# Shaping a nanobody against an Escherichia coli sensor protein

Our target is a sensor protein from Escherichia coli: MLRQLSYSASHDALTHLANRASFEKQLRILLQTVNSTHQRHALVFIDLDRFKAVNDSAGHAAGDALLRELASLMLSMLRSSDVLARLGGDEFGLLLPDCNVESARFIATRIIQCRE

Our starting nanobody, numbered sequentially along its chain: QVQLQESGGGLVQAGGSLRLSCAASGGGFRESYRAWFRQAPGKAREFAAGIWGFFGFKDYEDSVKGRFTISRDNAKNTMYLQMNSLKPEDTAVYYCAAGSSRVIVVIRFTDAYKYWGKGTQVTVSS

Backbone model:
């Protein structure tokens, strides 16, 4: 019971990714390390261009299936230390610990291309 | 070209308050985050507070946490910094900065920001 409640408080019910609250918590933890380590961490925001159209034309079940498939595919491209979260609707957040801007742009580009 | 214009600086007694504004204008601007940096005389420019417009996440340097409040009015495309309980060590030029990328290295470092205002002076007297 307590583990399920803790899981629900930290994970998105549809995709099983971290939810918005968990994402913000992990981001705050990373920001605390910036002052002491001067390490760079990257943050990427991702949205789906056609998600509303899929829901409108094929219904919410099709949209939900798309979100689950894309979540799994995006997660497969990431390191175990990376955090992928669903922030809401068709929006995802990505935390890349110890990652410079050029590496982050490379990873973001790959992810954006996979959603198409 | 995005342009940032700060206002609201000035001279204030210790313990007083000021509210800084940063209005953004210009075409092609796509903003995911904004920040205030400050530069005291003889010091490097340092992060003070930041806000991510995407979901409203706010970040503060430890020395200002609890005293400064960052906010954003999206209708006016304007960011604010409410500075309360000001101390002489808050004396600095305050710069507005904005990023236009969906990729953010960490909002506390200057190389994460492409656009900068000219700065506004805040002077806190004893």
């Amino acid at each position: 019971m307590l583990r399920q409640l803790s899981y629900s408080a930290s994970h998105d019910a549809l995709t099983h990714l971290a939810n918005r609250a968990s994402f913000e918590k992990q981001l705050r933890i990373l920001l605390q390390t910036v002052n002491s380590t001067h390490q760079r961490h990257a943050l990427v925001f991702i949205d789906l261009d056609r998600f509303k159209a899929v829901n409108d034309s094929a219904g919410h079940a099709a949209g939900d299936a798309l979100l689950r498939e894309l979540a799994s595919l995006m997660l497969s491209m990431l390191r175990s230390s990376d955090v992928l979260a669903r922030l809401g609707g068709d929006e995802f957040g990505l935390l890349l610990p110890d990652c410079n801007v050029e590496s982050a742009r490379f990873i973001a580009t790959r992810i954006i291309q996979c959603r198409e | 070209q995005v342009q940032l214009q700060e206002s609201g600086g000035g001279l204030v007694q210790a313990g007083g308050s000021l509210r800084l504004s940063c209005a953004a204008s210009g075409g092609g601007f796509r903003e995911s985050y904004r920040a205030w940096f400050r530069q005291a005389p003889g010091k490097a420019r340092e992060f003070a507070a930041g806000i991510w417009g995407f979901f409203g996440f706010k970040d503060y340097e430890d020395s200002v946490k609890g005293r400064f409040t960052i906010s954003r009015d999206n209708a006016k495309n304007t960011m604010y910094l409410q500075m309360n309980s000001l101390k002489p060590e808050d004396t600095a030029v305050y710069y507005c900065a904005a990023g236009s990328s969906r990729v953010i290295v960490v909002i506390r470092f200057t190389d994460a920001y492409k656009y900068w205002g000219k700065g506004t002076q805040v002077t806190v007297s004893s």

Every structure and every change in binding here comes from prediction, with nothing measured.

## Trial 1: R108→S

We begin in the binder's CDR3 with R108→S, which is predicted to weaken binding sharply. The arginine lies against the target's V34 and hydrogen-bonds to N35, both on a helix. Serine probably lacks the reach for that, but the variant has no reliable placement on the target, so we cannot inspect its contacts.

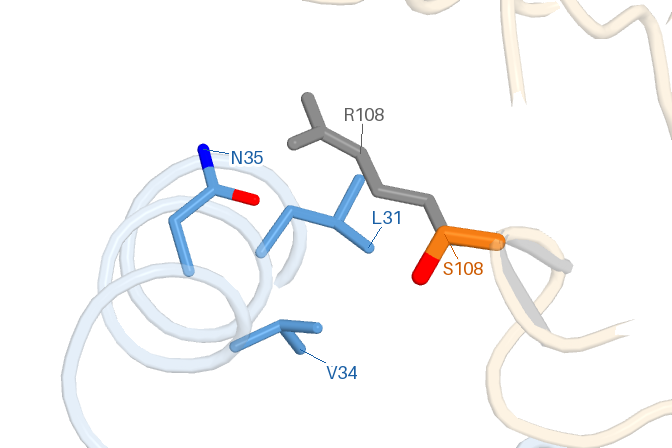
R108→S, overlaid on the earlier design's pose, with the old side chain gray, the new one orange and target L31, V34 and N35 blue. In every panel, a dashed line is a polar contact in that particular model; a bond that most other predictions lack is treated as absent in the text.

## Trial 2: S32→H/F54→S

The pair S32→H/F54→S is predicted to bind better. In CDR2, F54 rests against the target's F45, L87 and E91, whereas serine donates a hydrogen bond to E91. A hydroxyl plausibly suits that acidic neighbour better than a ring does. Position 32, in CDR1, has no lasting contact before or after, though the binder's adjacent Y33 now meets target F45. We cannot divide the credit, and we carry both replacements forward.

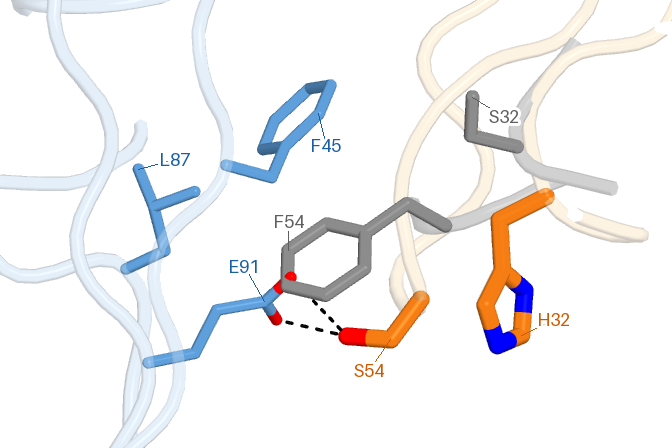
S32→H/F54→S, with target F45, L87 and E91.

## Trial 3: W52→F/R102→I

With W52→F/R102→I, the prediction is stronger binding. In CDR2, tryptophan touches the target's F45, while the smaller phenylalanine reaches both L43 and F45 on that hydrophobic strand.

In CDR3, R102 has a backbone hydrogen bond with target F45 and a salt bridge with D47, but it also sits near the positive R115. Isoleucine gives all this up and merely grazes target I112. Better ring packing or relief from repulsion may outweigh the lost bonds. Both replacements join the best design so far.

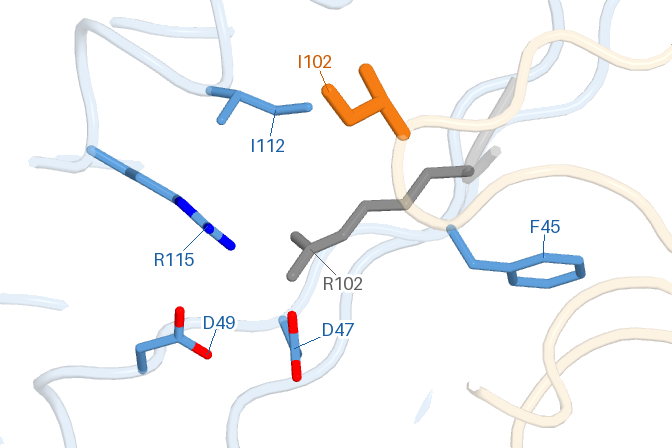
R102→I, with target F45, D47, I112 and R115.

## Trial 4: G53→E/I107→Y

G53→E/I107→Y is predicted to bind far worse. The CDR2 glycine just brushes the target's F45, and I107, in CDR3, nestles against target L31 and L43. A charge near the first site or a bulky ring in the second could disturb this hydrophobic surface. With no dependable model of the new complex, that remains a guess.

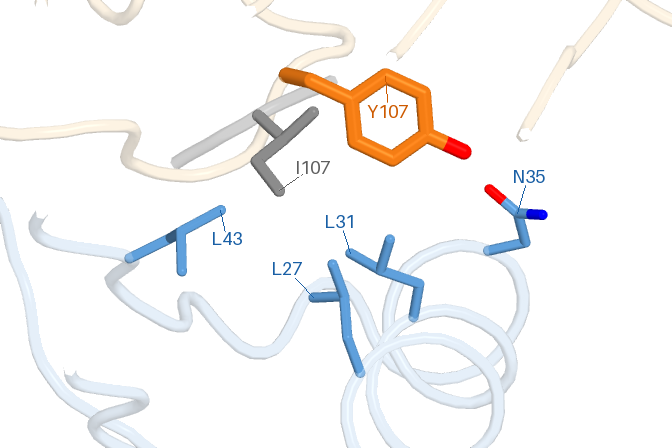
I107→Y, with target L27, L31, N35 and L43.

## Trial 5: Y33→W/V105→I

Next comes Y33→W/V105→I, which is predicted to weaken binding. In CDR1, Y33 leans on the target's F45 and hydrogen-bonds to its backbone. Tryptophan contacts L43 and F45 but loses that bond. In CDR3, V105 pairs its backbone with target L43, whereas isoleucine only skims H41, A42 and L43. Either loss could matter, and a restored hydrogen bond from binder R108 to target N35 does not appear to compensate.

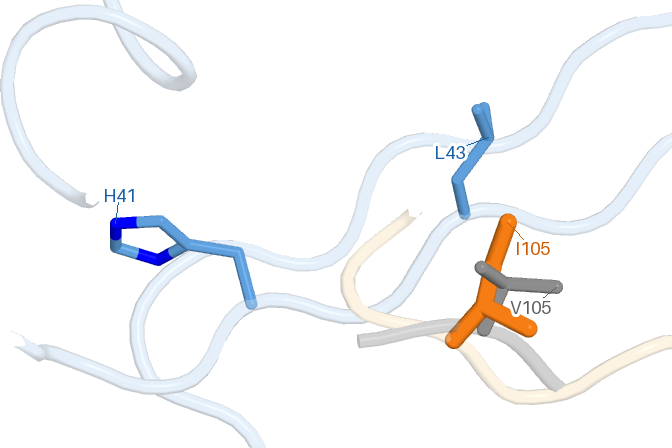
V105→I, with target H41 and L43.

## Trial 6: V105→L

For V105→L alone, we get a prediction of much worse binding. Leucine touches the target's V101, but the backbone bond to L43 disappears. Further away, binder Y33 lets go of target F45 and binder F109 leaves R40, although binder H32 and F55 gain some contact. Valine favors an extended backbone and is smaller than either leucine or isoleucine, so it may be what lets this loop lie snugly along the target's strand.

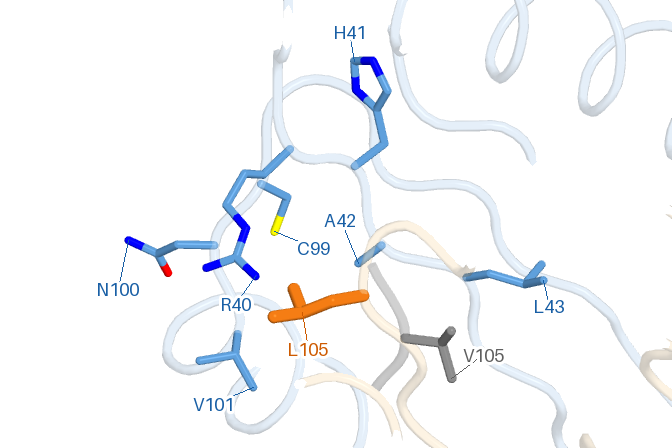
V105→L, with target R40, H41, A42, L43 and V101.

## Trial 7: R30→S/R108→S

Two arginines become serines in R30→S/R108→S, and binding is predicted to weaken greatly. In the best design so far, R30 in CDR1 forms a salt bridge with the target's D47, and R108 lightly touches target L31 and N35. Neither serine keeps a stable contact. Losing the salt bridge may hurt, but R108→S was already very costly alone in trial 1, so we cannot isolate the role of R30.

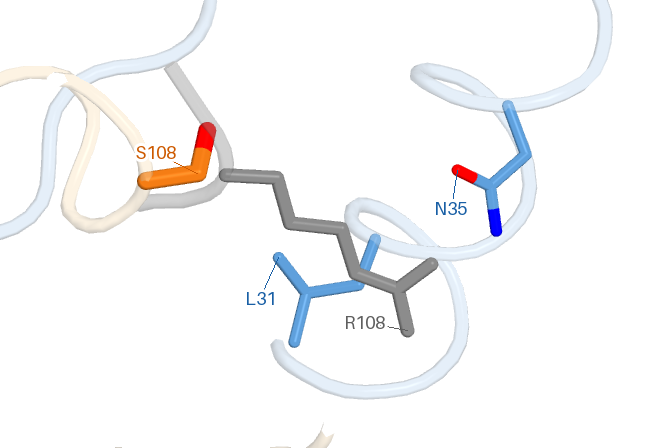
R108→S, with target L31 and N35.

## Trial 8: Y33→I/I107→D

The variant Y33→I/I107→D is predicted to bind worse. Isoleucine at binder position 33 has neither ring nor hydroxyl, and both the packing and the hydrogen bond with target F45 vanish. Aspartate at 107 abandons target L31 and L43 for a salt bridge with R40, while binder V106 loses touch with that arginine. An exposed charge pair is probably poor payment for the hydrophobic contacts given up at these two positions.

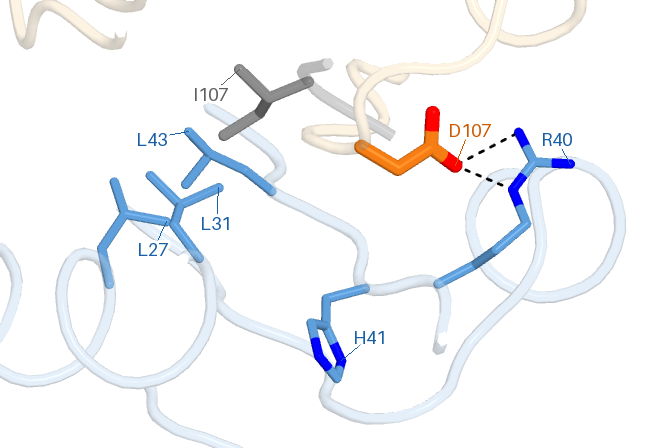
I107→D, with target L31, R40 and L43.

## Trial 9: I104→G

Now I104→G removes a CDR3 side chain altogether, and it is predicted to strengthen binding. The isoleucine sits against the target's V101, A104 and R105, while glycine makes only glancing contact with L43 and V44.

Look at the rest of the binder, though. H32 now reaches target F45, Y33 reaches V44, and V106 reaches V101. Glycine's small size and flexibility may let the surrounding residues settle closer. We carry this replacement forward.

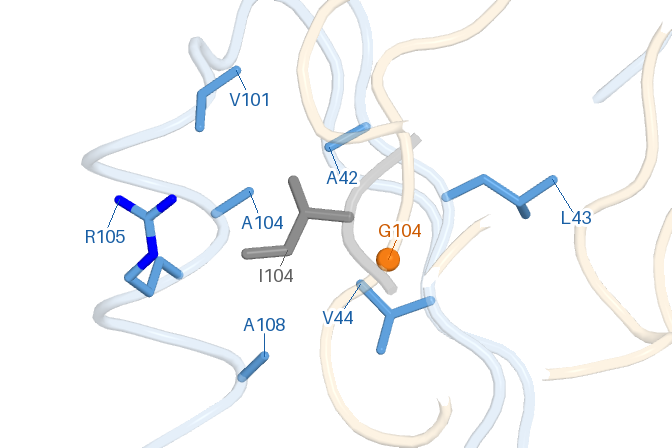
I104→G, with target L43, V44, V101, A104 and R105.

## Trial 10: F57→I/F109→K

A large drop in binding is predicted for F57→I/F109→K. In CDR2, F57 spans E24, L27, R28 and L31 along a target helix. Isoleucine covers F23, E24 and L27 instead. In CDR3, F109 lies against target V34, H38 and R40, and lysine holds none of them, perhaps because R40 repels it. The binder also shifts on the target, with its Y33 moving its hydrogen bond from the backbone of F45 to that of L43. Both lost rings may contribute.

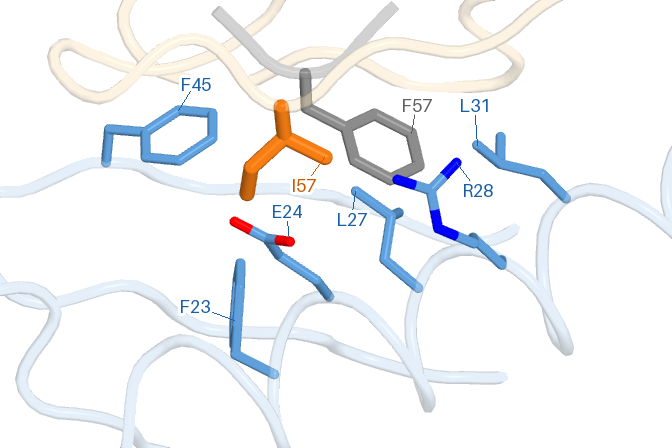
F57→I, with target F23, E24, L27, R28 and L31.

## Trial 11: V105→L/I107→L

V105→L/I107→L is predicted to weaken binding. At binder position 105, leucine again trades the backbone bond with target L43 for contact with V101. By now, I107 touches target L31, H41, A42 and L43 and pairs its backbone with H41, and leucine there retains only L43. Binder G104 takes over the bond to L43, which suggests that the loop has slipped along the strand. Valine and isoleucine branch next to the backbone, and that shape may help hold the alignment.

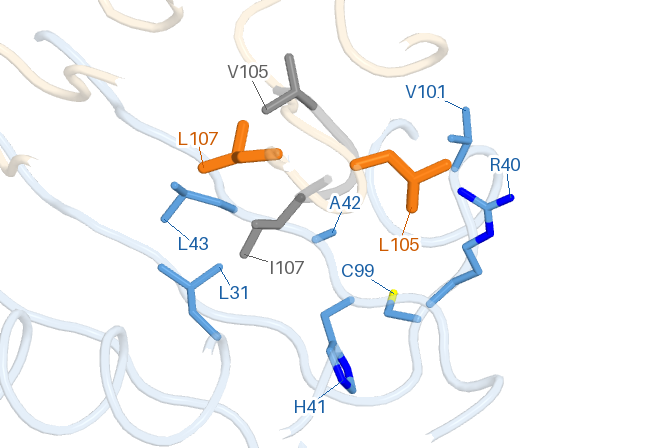
V105→L/I107→L, with target L31, H41, A42, L43 and V101.

## Trial 12: V105→L

On its own in this glycine-containing loop, V105→L is predicted to bind worse, though by less than in trial 6. Leucine contacts the target's R40 and V101 and loses the bond to L43. The backbone bond with target H41 passes from binder I107 to V106, again suggesting slippage. So this replacement could account for the previous result without any help from I107→L.

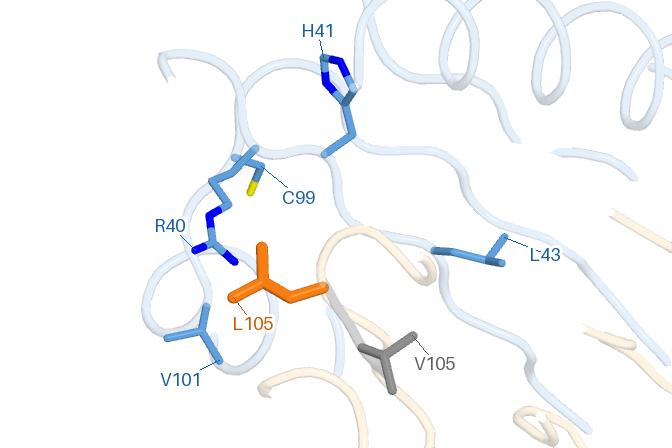
V105→L, with target R40, H41, L43 and V101.

## Trial 13: F57→I

Taken alone, F57→I is predicted to weaken binding. The isoleucine contacts the target's F23, E24 and F45, leaving L27, R28 and L31 behind. A broad, flat ring seems better able to span successive turns of this helix than a compact branched chain. The loss is smaller than in trial 10, which suggests that F109→K added a cost there.

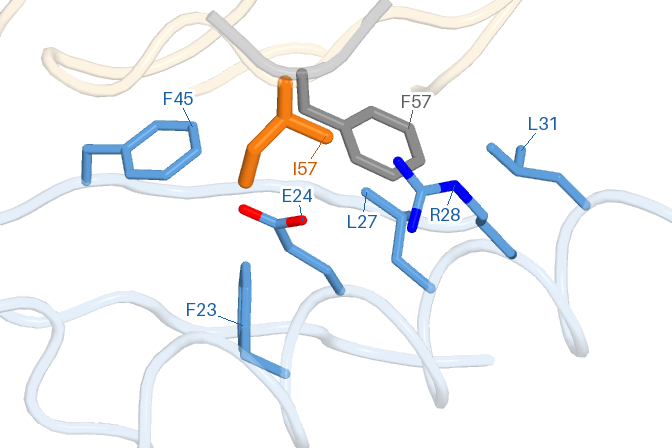
F57→I, with target F23, E24, L27, R28, L31 and F45.

## Trial 14: F52→L/A112→R

With F52→L/A112→R, the design is predicted to bind much worse. Binder F52 covers the target's L43 and F45, and A112, in CDR3, tucks against target V101. Leucine removes an aromatic face, and arginine puts a long, charged chain beside a hydrophobic residue. Either could be disruptive, but the modelled complex is too uncertain to tell us which.

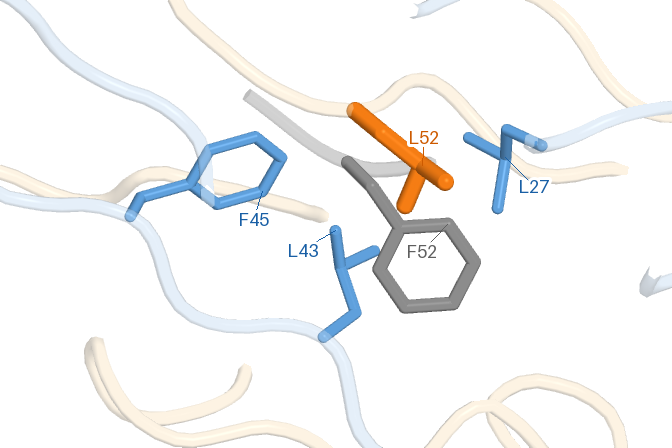
F52→L, with target L27, L43 and F45.

## Trial 15: F57→I/K114→D

The combination F57→I/K114→D is predicted to bind worse. Isoleucine makes the same move as in trial 13, away from target L27, R28 and L31 and toward F23 and F45. Binder position 114, in CDR3, has no persistent contact with either charge. Despite small additions elsewhere, such as binder I107 touching target L27, the missing ring is the simplest explanation.

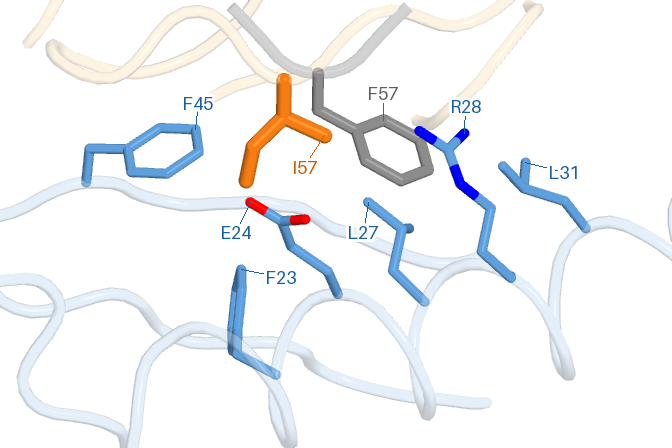
F57→I, with target F23, E24, L27, R28, L31 and F45.

## Trial 16: V106→D

V106→D is predicted to leave binding about the same. This CDR3 valine rests against the target's R40 and V101. Aspartate gives up V101 but forms a salt bridge with R40 and hydrogen bonds with H41. Meanwhile, binder Y33 moves its hydrogen bond from target F45 to L43, and binder F52 loses L43. The new bonds may only offset these changes and the cost of taking a charge out of water. We keep the valine.

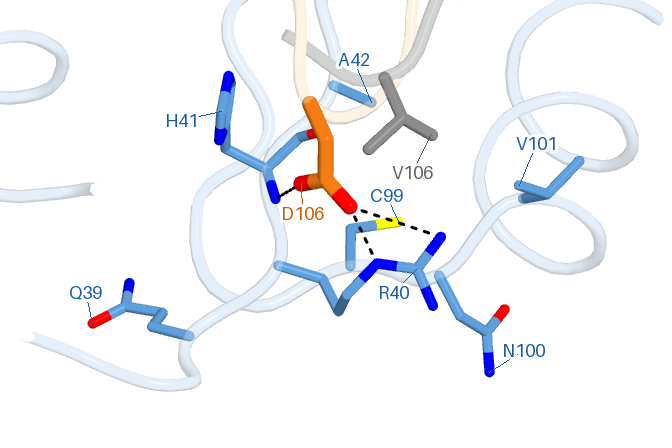
V106→D, with target R40, H41 and V101.

## Trial 17: G104→N

G104→N is predicted to weaken binding severely. Where glycine only brushes the target's L43 and V44, asparagine forms a backbone hydrogen bond with L43. But binder V105 loses its own bond to L43, I107 loses its bond to H41, and Y33 leaves V44. Since glycine also fares better than isoleucine here, a side chain at this position may push the loop out of its preferred alignment.

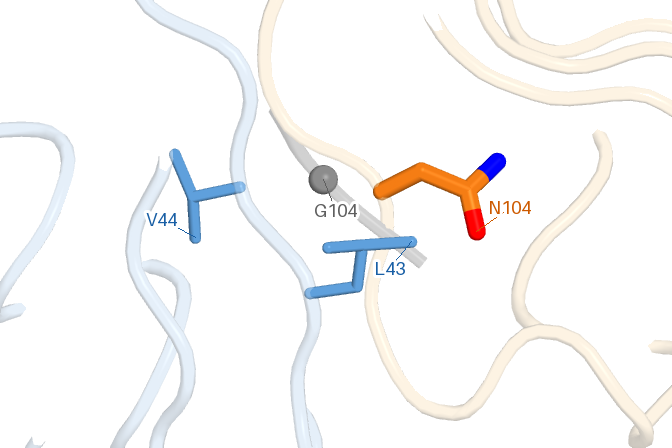
G104→N, with target L43 and V44.

## What this target wants from a binder

The best design overall comes from trial 9. It carries S32→H/W52→F/F54→S/R102→I/I104→G and is predicted to bind far better than the starting nanobody.

Its sequence is: QVQLQESGGGLVQAGGSLRLSCAASGGGFREHYRAWFRQAPGKAREFAAGIFGSFGFKDYEDSVKGRFTISRDNAKNTMYLQMNSLKPEDTAVYYCAAGSSIVGVVIRFTDAYKYWGKGTQVTVSS

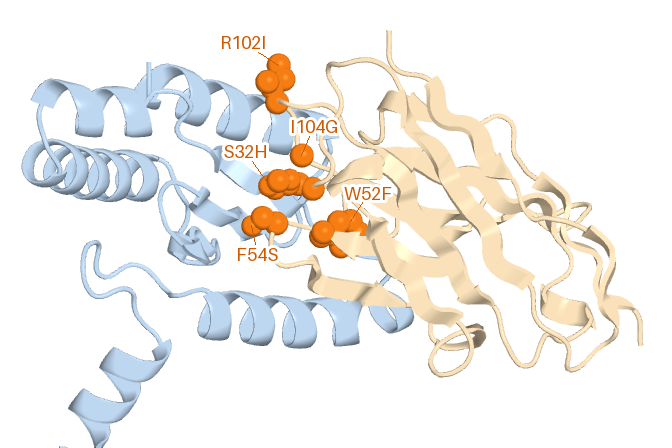
The whole final complex, with the target pale blue, the binder pale orange and the side chains that differ from the start as orange spheres.

The predictions favor a CDR3 that lies along the target's H41 to L43, with backbone bonds from binder V105 to L43 and from binder I107 to H41. Glycine at 104 and valine at 105 have the most direct support, while evidence for isoleucine at 107 comes only from paired replacements.

They also favor aromatic cover for the hydrophobic surface. Binder Y33 and F52 meet the strand around target F45, F55 and F57 lie along the helix from R20 to L31, and F109 sits by V34 and R40. Of these, only F57 is tested alone.

Around that core, the predictions favor keeping the binder's long R108 near target L31 and V34. The final model also pairs binder R30 with target D47, H32 and S54 with E91, and D111 with R40, though none of these pairings is tested in isolation. Binder position 106 accepts either valine or aspartate.

What the predictions disfavor is added bulk at binder positions 104 and 105, serine at 108, and isoleucine in place of the ring at 57. Above all, they warn against a replacement that gains a contact of its own while pulling its neighbours off the target's strand.